Editing a minibinder against a Cardinium acid phosphatase

The binder covered a surface made mostly of loops and an adjoining helix, where exposed hydrophobic side chains lay among polar and charged ones. The target was an acid phosphatase from unclassified Candidatus Cardinium, possibly just one domain of it. All structures and outcomes here were computed, and none was checked by experiment.

Target sequence: MGPEKGQSNEESVASSIRSESLNKDRNVKEDPVLVCFDVDGTILDKNGNFIDREGLKNLIDNLLEHGHKVAITTLSTIYDELLLKQIGLTEDQIKGIPIMAYSDPKTTGGGNKKRHIQEAMQSTNVKDVKRIILVDDDGNQIIRAKFIGATGVQAGYEGFSWSKVQKAVDKLNQK

Starting binder, 65 residues: SEEKRREKVKIINEALKKLQKELGLSDEEMLKIKHSFRNNGKFENMTDEEIVEEVKRKVKKVLRR

The two are predicted to dock like this:
Amino acid sequence: MGPEKGQSNEESVASSIRSESLNKDRNVKEDPVLVCFDVDGTILDKNGNFIDREGLKNLIDNLLEHGHKVAITTLSTIYDELLLKQIGLTEDQIKGIPIMAYSDPKTTGGGNKKRHIQEAMQSTNVKDVKRIILVDDDGNQIIRAKFIGATGVQAGYEGFSWSKVQKAVDKLNQK
Amino acid sequence: SEEKRREKVKIINEALKKLQKELGLSDEEMLKIKHSFRNNGKFENMTDEEIVEEVKRKVKKVLRR
């Protein structure tokens, strides 16, 4: 019967591929990375639509499954748990994802996210700023994050990039 | 002040939650509406009553399409 034979062949190949991916991903469980996502321009477009809702959910699922931490860091004070629910995350996942939605005092260069990052670190118990990745479309925020010792991953016009985020995580774990 | 800003956003969110119930808005509709309030600095200079009225006006505008 063809389906069982085909499934067996795909299972053997898929098992080999999944085994390599799973082993690589599971090597990070004792040294968590904190990935901080901006909202506007990174996960939502200018019209308030998710740029890639399914991709974002899958990325967050994968990060959390492998022991990493996730936070939302935004200068827009209006965002709350509704954002996370609309991504499609579970209630248990949402409880573990702090939302740092603070306006910054006026500065010449616009707001900065030092406070957001520091409070996200405290909430997730990630104590080393070198373990922080900020995903943000604003190049000034990327520069400011790097200045305090974090990693910046700049989102393009198509929003966050799964591959760029994963590469940044992998790089922090190559020790 | 930071406390004043926090109280104004609280008033916005409370008004939005009441409107969600009154108008039967889905969570998807609510996220789009909240996104429209992402630039909410003008509300710091409004009274609570002015905020509630402006929230009602803006929600009706967004929903009227």

The binder's first two helices faced the target. Each round was compared with the parent sequence, meaning the best design up to that point.

Round 1 combined Asp27→Pro, Leu31→Trp and Lys34→Ile and was predicted to be very harmful. In the parent sequence these second-helix residues had covered the target's Phe50, Ile78, Leu82, Leu83 and Gln86, with Lys34 also forming a salt bridge to Asp80. The variant could not be placed reliably, so the effects of proline, added bulk and lost charge could not be separated.

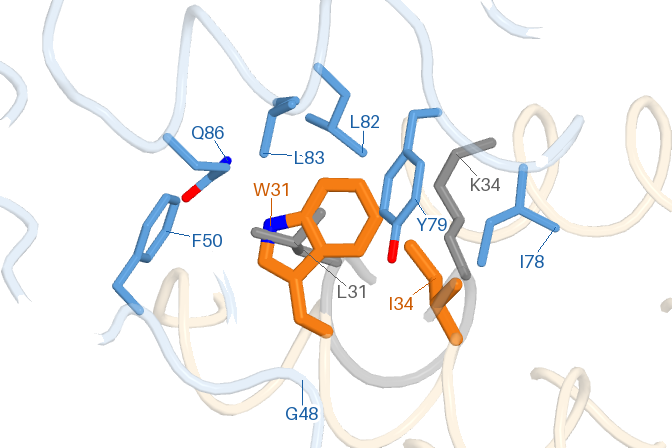
Leu31→Trp and Lys34→Ile near target Phe50, Ile78 and Leu82, with old side chains gray, new ones orange and target residues blue. Only one of the repeated predictions is pictured each time, with dashes for its possible hydrogen bonds; a bond that most other predictions lack is treated as absent in the text.

In round 2, Ile12→Phe, Phe37→Leu and Arg38→Lys were predicted to be severely damaging. Phe12 still lay against the target's Ile78, but Leu37 only grazed it. Lys38 kept the backbone hydrogen bond to target Ser76 and added contact with Asp40 and Ile78. Thinner cover around Ile78 may have contributed.

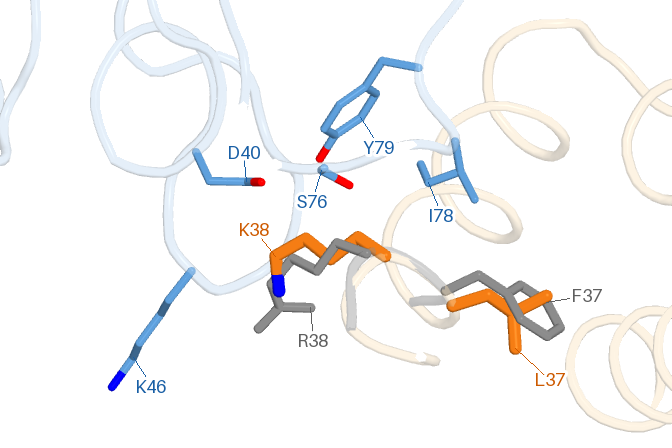
Arg38→Lys and Phe37→Leu beside target Asp40, Ser76 and Ile78.

Round 3 tried Asp27→Ser, Glu28→Asp and Lys32→Asp, with a strongly harmful predicted result. Asp27 had rested on the target's Leu82, Glu28 had brushed Gln86, and Lys32 had hydrogen-bonded to Asn49. Shorter side chains might have fallen short of these partners, but no dependable arrangement emerged.

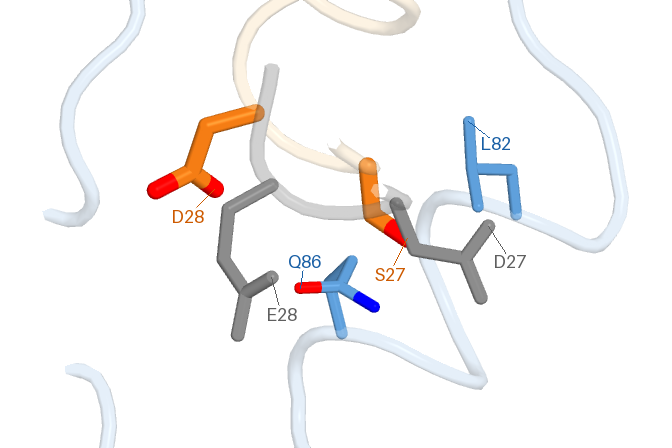
Asp27→Ser and Glu28→Asp near target Leu82 and Gln86, with the variant laid onto the earlier design's pose.

Glu2→His, Ile12→Val and Lys34→Leu, in round 4, were predicted to be highly damaging. His2 met the target's Tyr102 but gave up the salt bridge to Arg115. Leu34 kept the contacts with Ile78 and Leu82, yet had no charge to offer Asp80. Val12 still reached Ile78, while binder Val9 lost Thr77. The missing charge pairs were a plausible cause.

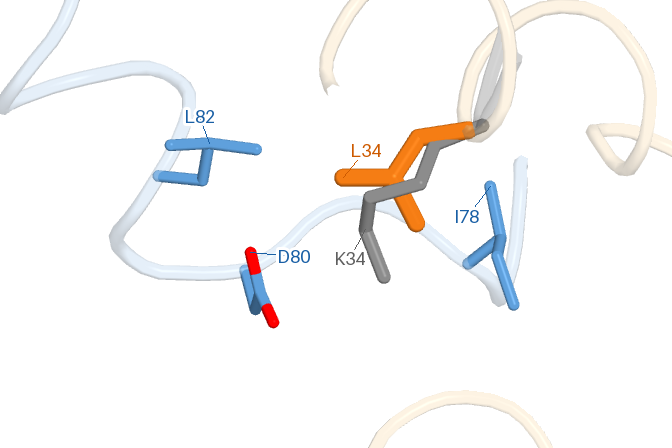
Lys34→Leu among target Ile78, Asp80 and Leu82.

For round 5, Asp27→Ala, Lys32→Leu and Arg38→Gln were predicted to do great harm. The original residues had engaged the target's Leu82, Asn49 and Ser76, respectively. Leucine's side chain could not supply the hydrogen bond to Asn49, though the variant's position was too uncertain to blame any one edit.

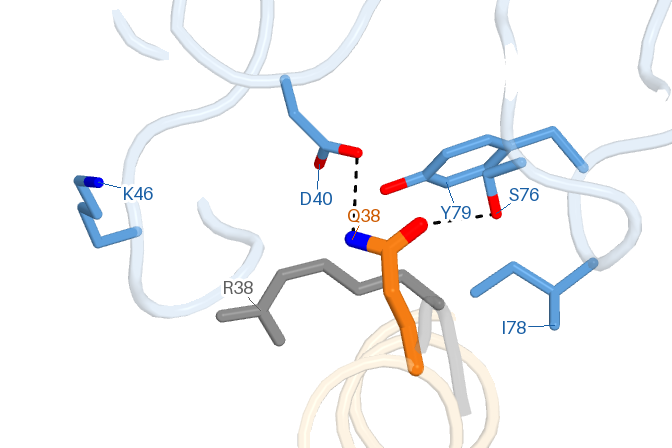
Arg38→Gln near target Asp40, Ser76 and Tyr79.

Round 6 brought Leu31→Phe, His35→Phe and Phe43→Leu, which were predicted to be tolerated, without a clear gain. Phe31 exchanged the target's Phe50 for Leu44 and Leu82. Phe35 lost histidine's hydrogen bond to the Gly48 backbone but reached Leu44 and Tyr79, and position 43 stayed off the interface. Binder Glu2 and Arg38 gained hydrogen bonds, while Lys32 lost its own and Lys34 left Leu82. The trades apparently balanced, and the parent sequence stayed.

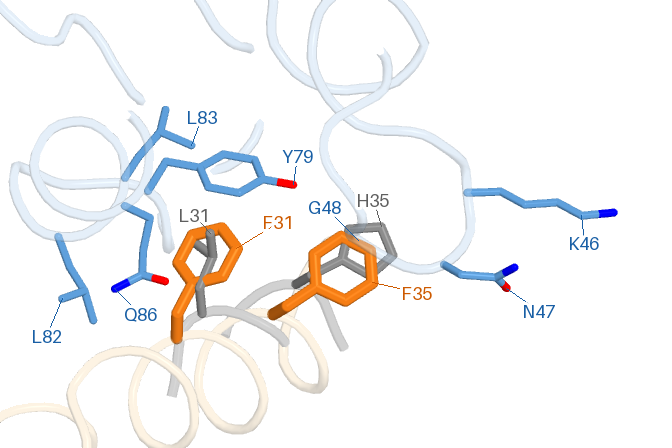
His35→Phe and Leu31→Phe near target Asn47, Gly48, Tyr79 and Leu83.

In round 7, Asn13→Arg with His35→Phe was predicted to be harmless but no real improvement. Asn13 had hardly reached the target, whereas arginine formed a salt bridge with Asp80 and hydrogen bonds to the backbone from Thr77 to Tyr79. Phe35 lay along target residues 46 to 48 without the Gly48 hydrogen bond. A gain may have offset a loss, and neither edit was kept.

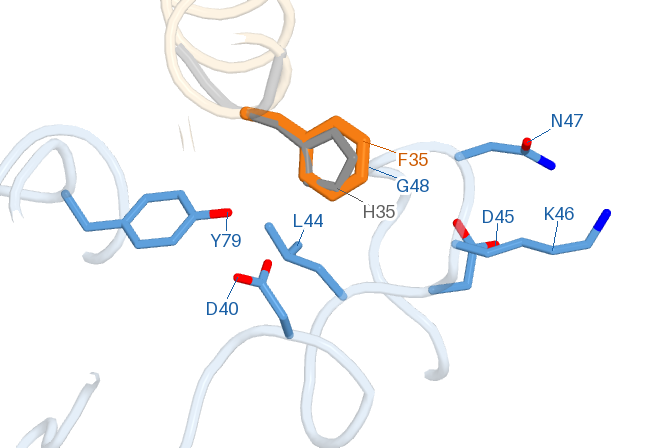
His35→Phe beside target Lys46, Asn47 and Gly48.

Round 8 made Asn13→Lys, Glu28→Ser and Glu44→Leu, and the set was predicted to be strongly advantageous. Lys13 lay against the target's Ile78, hydrogen-bonded to its backbone and paired with Asp80. Lysine's hydrocarbon stem and charged tip suited this greasy spot beside an acid. Ser28 still only skimmed Gln86, Leu44 made no lasting contact, and binder Glu2 gained hydrogen bonds to Ser103. Lys13 offered the most visible explanation, but was never tested alone. All three edits entered the parent sequence.

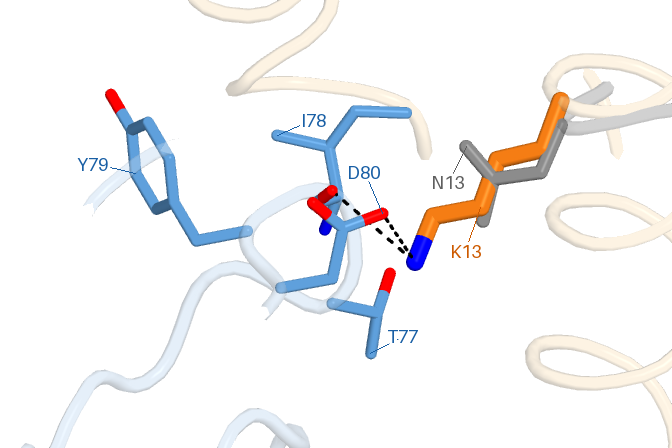
Asn13→Lys beside target Ile78 and Asp80.

Next, in round 9, Glu2→Ser, Leu31→Val and Phe37→Arg were predicted to be very damaging. The replaced residues had met the target at Tyr102 and Ser103, around Phe50 and Leu83, and at Ile78, respectively. No reliable complex was found. Valine's shorter reach and a charge in place of the ring against Ile78 were both possible problems.

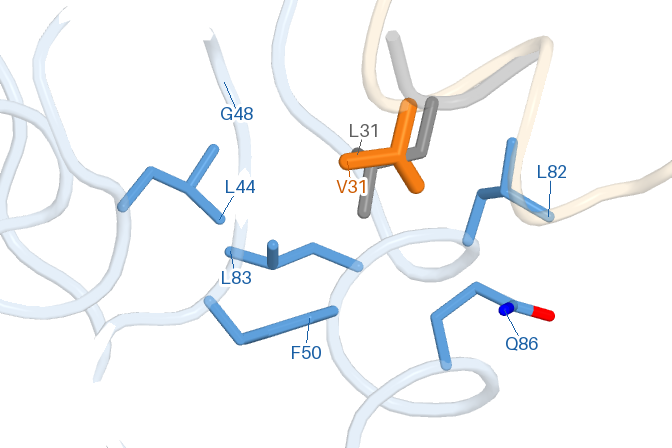
Leu31→Val near target Phe50, Leu83 and Gln86.

Ile12→Gln, Phe37→Tyr and Arg38→Tyr made up round 10 and were predicted to be markedly harmful. Gln12 and Tyr37 both contacted the target's Ile78, but brought polar groups toward a nonpolar side chain. Tyr38 met Asp40 and lost the backbone hydrogen bond to Ser76. Binder Glu2 also let go of Tyr102 and Ser103, and new contacts from Leu31 and His35 evidently did not compensate.

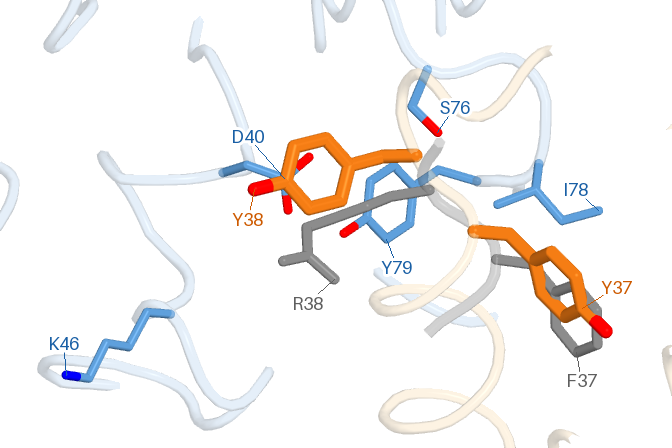
Arg38→Tyr and Phe37→Tyr near target Asp40, Ser76 and Ile78.

Round 11 paired Glu2→Lys with Leu31→Ile, a combination predicted to be severely damaging. Lys2 lost the target's Tyr102 and Ser103 and only brushed Asp104. Ile31 traded Phe50 for Leu82, and binder Lys13 lost its hydrogen bond to Ile78. The charge reversal near target Arg115 may have mattered, as may the altered branching at position 31.

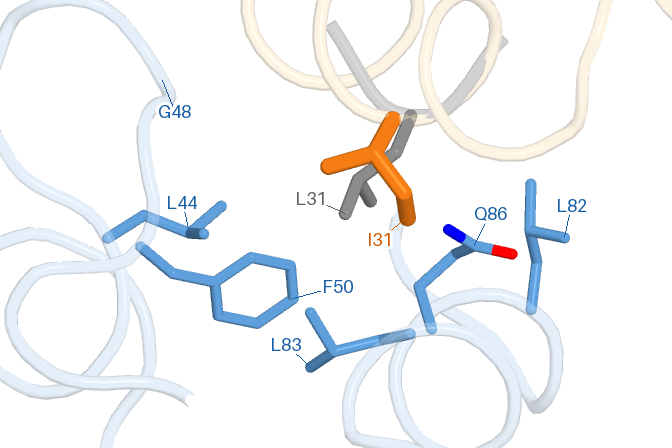
Leu31→Ile among target Phe50, Leu82 and Leu83.

In round 12, Glu2→Arg and Arg38→Phe were predicted to be highly harmful. Glu2 had hydrogen-bonded to the target's Ser103, and Arg38's backbone to Ser76. A positive side chain near target Lys106 and Arg115 could have been repelled, although the variant had no trustworthy placement to confirm it.

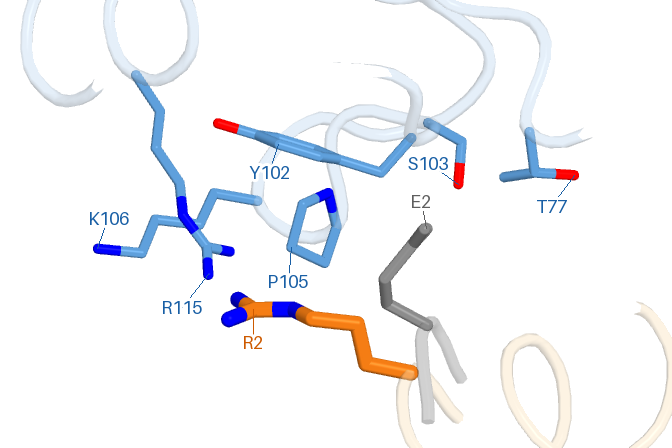
Glu2→Arg near target Ser103, Lys106 and Arg115, with the variant laid onto the earlier design's pose.

Round 13 introduced Arg6→Phe and Leu31→Phe, predicted to be very harmful. Unlike the arginine, Phe6 reached the target, at Thr77 and Tyr102, while binder Glu2 lost Tyr102. Phe31 kept leucine's partners and added Leu44 and Leu82. The contacts did not explain the decline. Phe31 had been tolerated in round 6, which cast suspicion on Phe6 or the changed context.

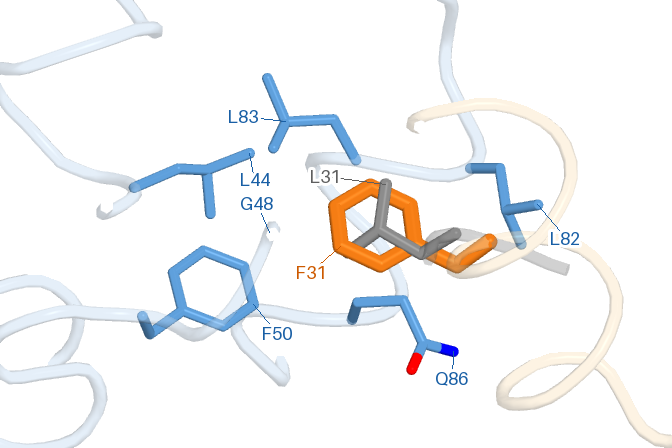
Leu31→Phe among target Leu44, Phe50, Leu82 and Leu83.

With Arg6→His, Lys32→Val and Lys34→Ser, round 14 was predicted to be badly damaging. All three new residues made only glancing contact. The hydrogen bond to the target's Asn49 and position 34's salt bridge to Asp80 disappeared, as did binder Arg38's bond to Ser76. The short replacements probably lacked both the reach and the charged tips of the lysines.

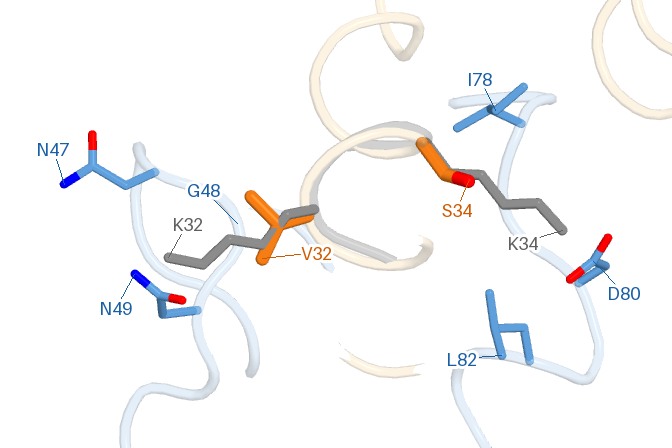
Lys34→Ser and Lys32→Val near target Asn49, Ile78, Asp80 and Leu82.

Round 15 tested Arg5→Val and Asn40→Ala, which were predicted to be helpful. Val5 kept the contact with the target's Thr77, while Ala40 gave up a hydrogen bond to it and just skimmed Ser103. Binder Ile12 settled against Ile78, Asp27 reached Gln86 and Leu31 reached Tyr79, though Glu2 lost Tyr102 and Ser103. Smaller side chains may have let the helices seat better. Both edits joined the parent sequence.

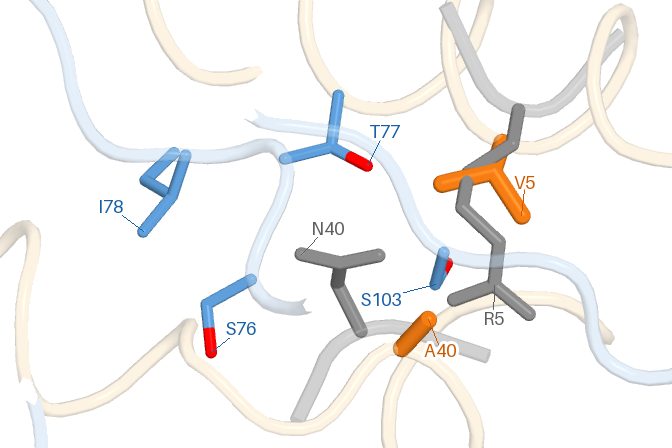
Arg5→Val and Asn40→Ala near target Thr77 and Ser103.

In round 16, Lys32→Arg, Lys34→Arg and Phe37→Leu were predicted to be strongly damaging. Arg34 preserved lysine's contacts, but Arg32 lost the hydrogen bond to the target's Asn49 and Leu37 scarcely reached Ile78. Binder Lys13 and Arg38 lost hydrogen bonds too. Conserving charge and hydrophobicity was apparently not enough when shapes changed.

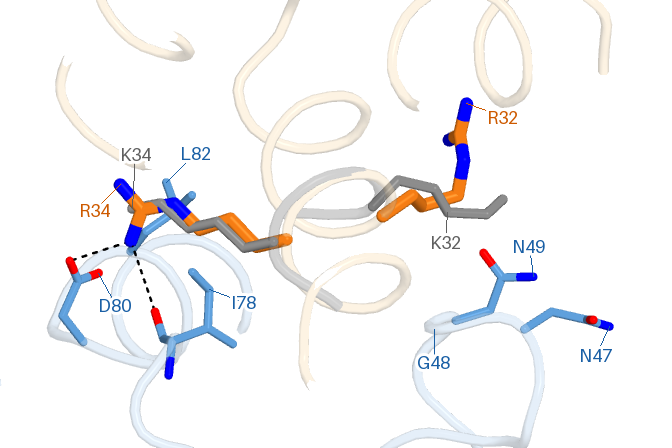
Lys34→Arg and Lys32→Arg near target Asn49, Ile78 and Asp80.

Met30→Trp and Lys34→Arg, in round 17, were predicted to be very harmful. Tryptophan, like methionine, only grazed the target's Leu82, and Arg34 again paired with Asp80. Elsewhere, binder Lys32 lost its bond to Asn49 and Arg38 left Tyr79. The added bulk may have shifted the helix, since the edited sites themselves showed no loss.

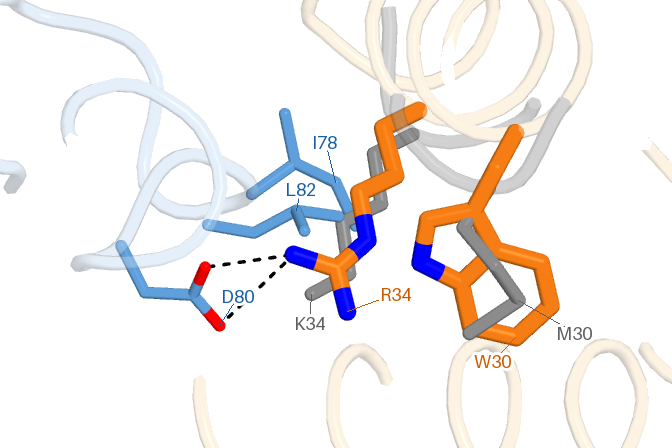
Lys34→Arg and Met30→Trp near target Ile78, Asp80 and Leu82.

Round 18 combined His35→Lys, Arg38→Ile and Ile51→Leu and was predicted to be severely harmful. His35 had hydrogen-bonded to the backbone of target Asp45 and Gly48, Arg38 had engaged Ser76 and Tyr79, and Ile51 lay away from the interface. The variant's placement was unreliable. Because phenylalanine had been tolerated at position 35, lost hydrogen bonds there seemed an incomplete explanation.

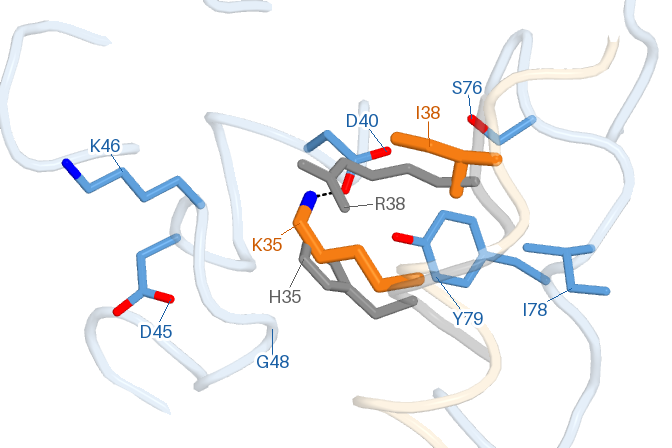
His35→Lys and Arg38→Ile near target Asp45, Gly48, Ser76 and Tyr79.

For round 19, Lys13→Gln, Leu31→Phe and Arg38→Tyr were predicted to be highly damaging. Neutral glutamine could not reproduce Lys13's salt bridge with the target's Asp80, and both other edits altered residues that had rested against Tyr79. No convincing complex emerged, leaving the cause open.

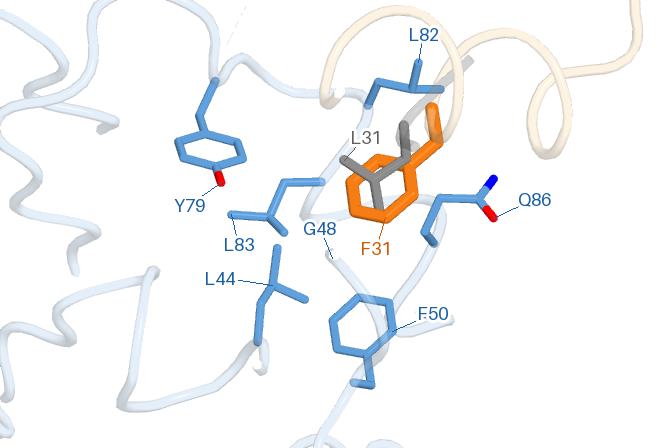
Leu31→Phe among target Phe50, Tyr79 and Leu83.

The best design was the round 15 sequence, carrying Arg5→Val, Asn13→Lys, Glu28→Ser, Asn40→Ala and Glu44→Leu. It was predicted to be far better than the start, with a confidently modelled interface.

Final binder: SEEKVREKVKIIKEALKKLQKELGLSDSEMLKIKHSFRNAGKFLNMTDEEIVEEVKRKVKKVLRR

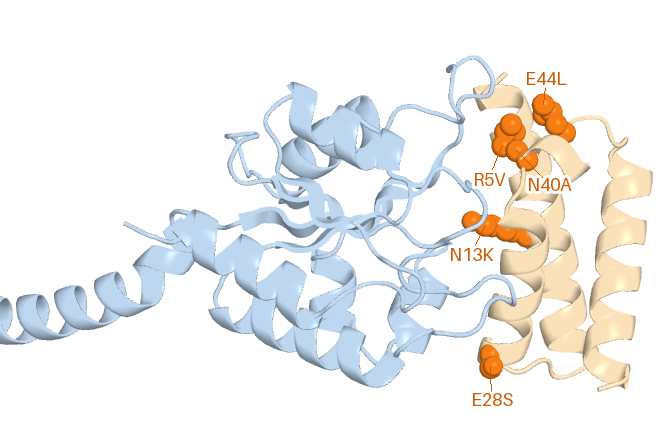
The whole final complex, with the target pale blue, the binder pale orange and side chains that differ from the start as orange spheres.

The predictions favored nonpolar cover over the target's Thr77 and Ile78, supplied by binder Val5, Val9, Ile12 and Phe37, with Lys13 and Lys34 lying across Ile78 to pair with Asp80. Position 31 suited leucine against target Phe50, Tyr79, Leu83 and Gln86, with phenylalanine tolerated in only one combination. Along the target's loops, they favored Lys32 for Asn49, a ring at position 35 and Arg38 by Ser76 and Tyr79. Acidic Glu2 and Asp27 complemented target Arg115 and Lys85.

They disfavored combinations that put a positive charge at binder position 2, shrank Phe37, or replaced Lys32, Lys34 or Arg38, even with another basic residue. Since edits always came in groups, these were patterns rather than isolated effects. Overall, the predictions favored long basic side chains beside Asp80 and compact ones near Thr77, while extra contact from bulky aromatics brought no overall gain.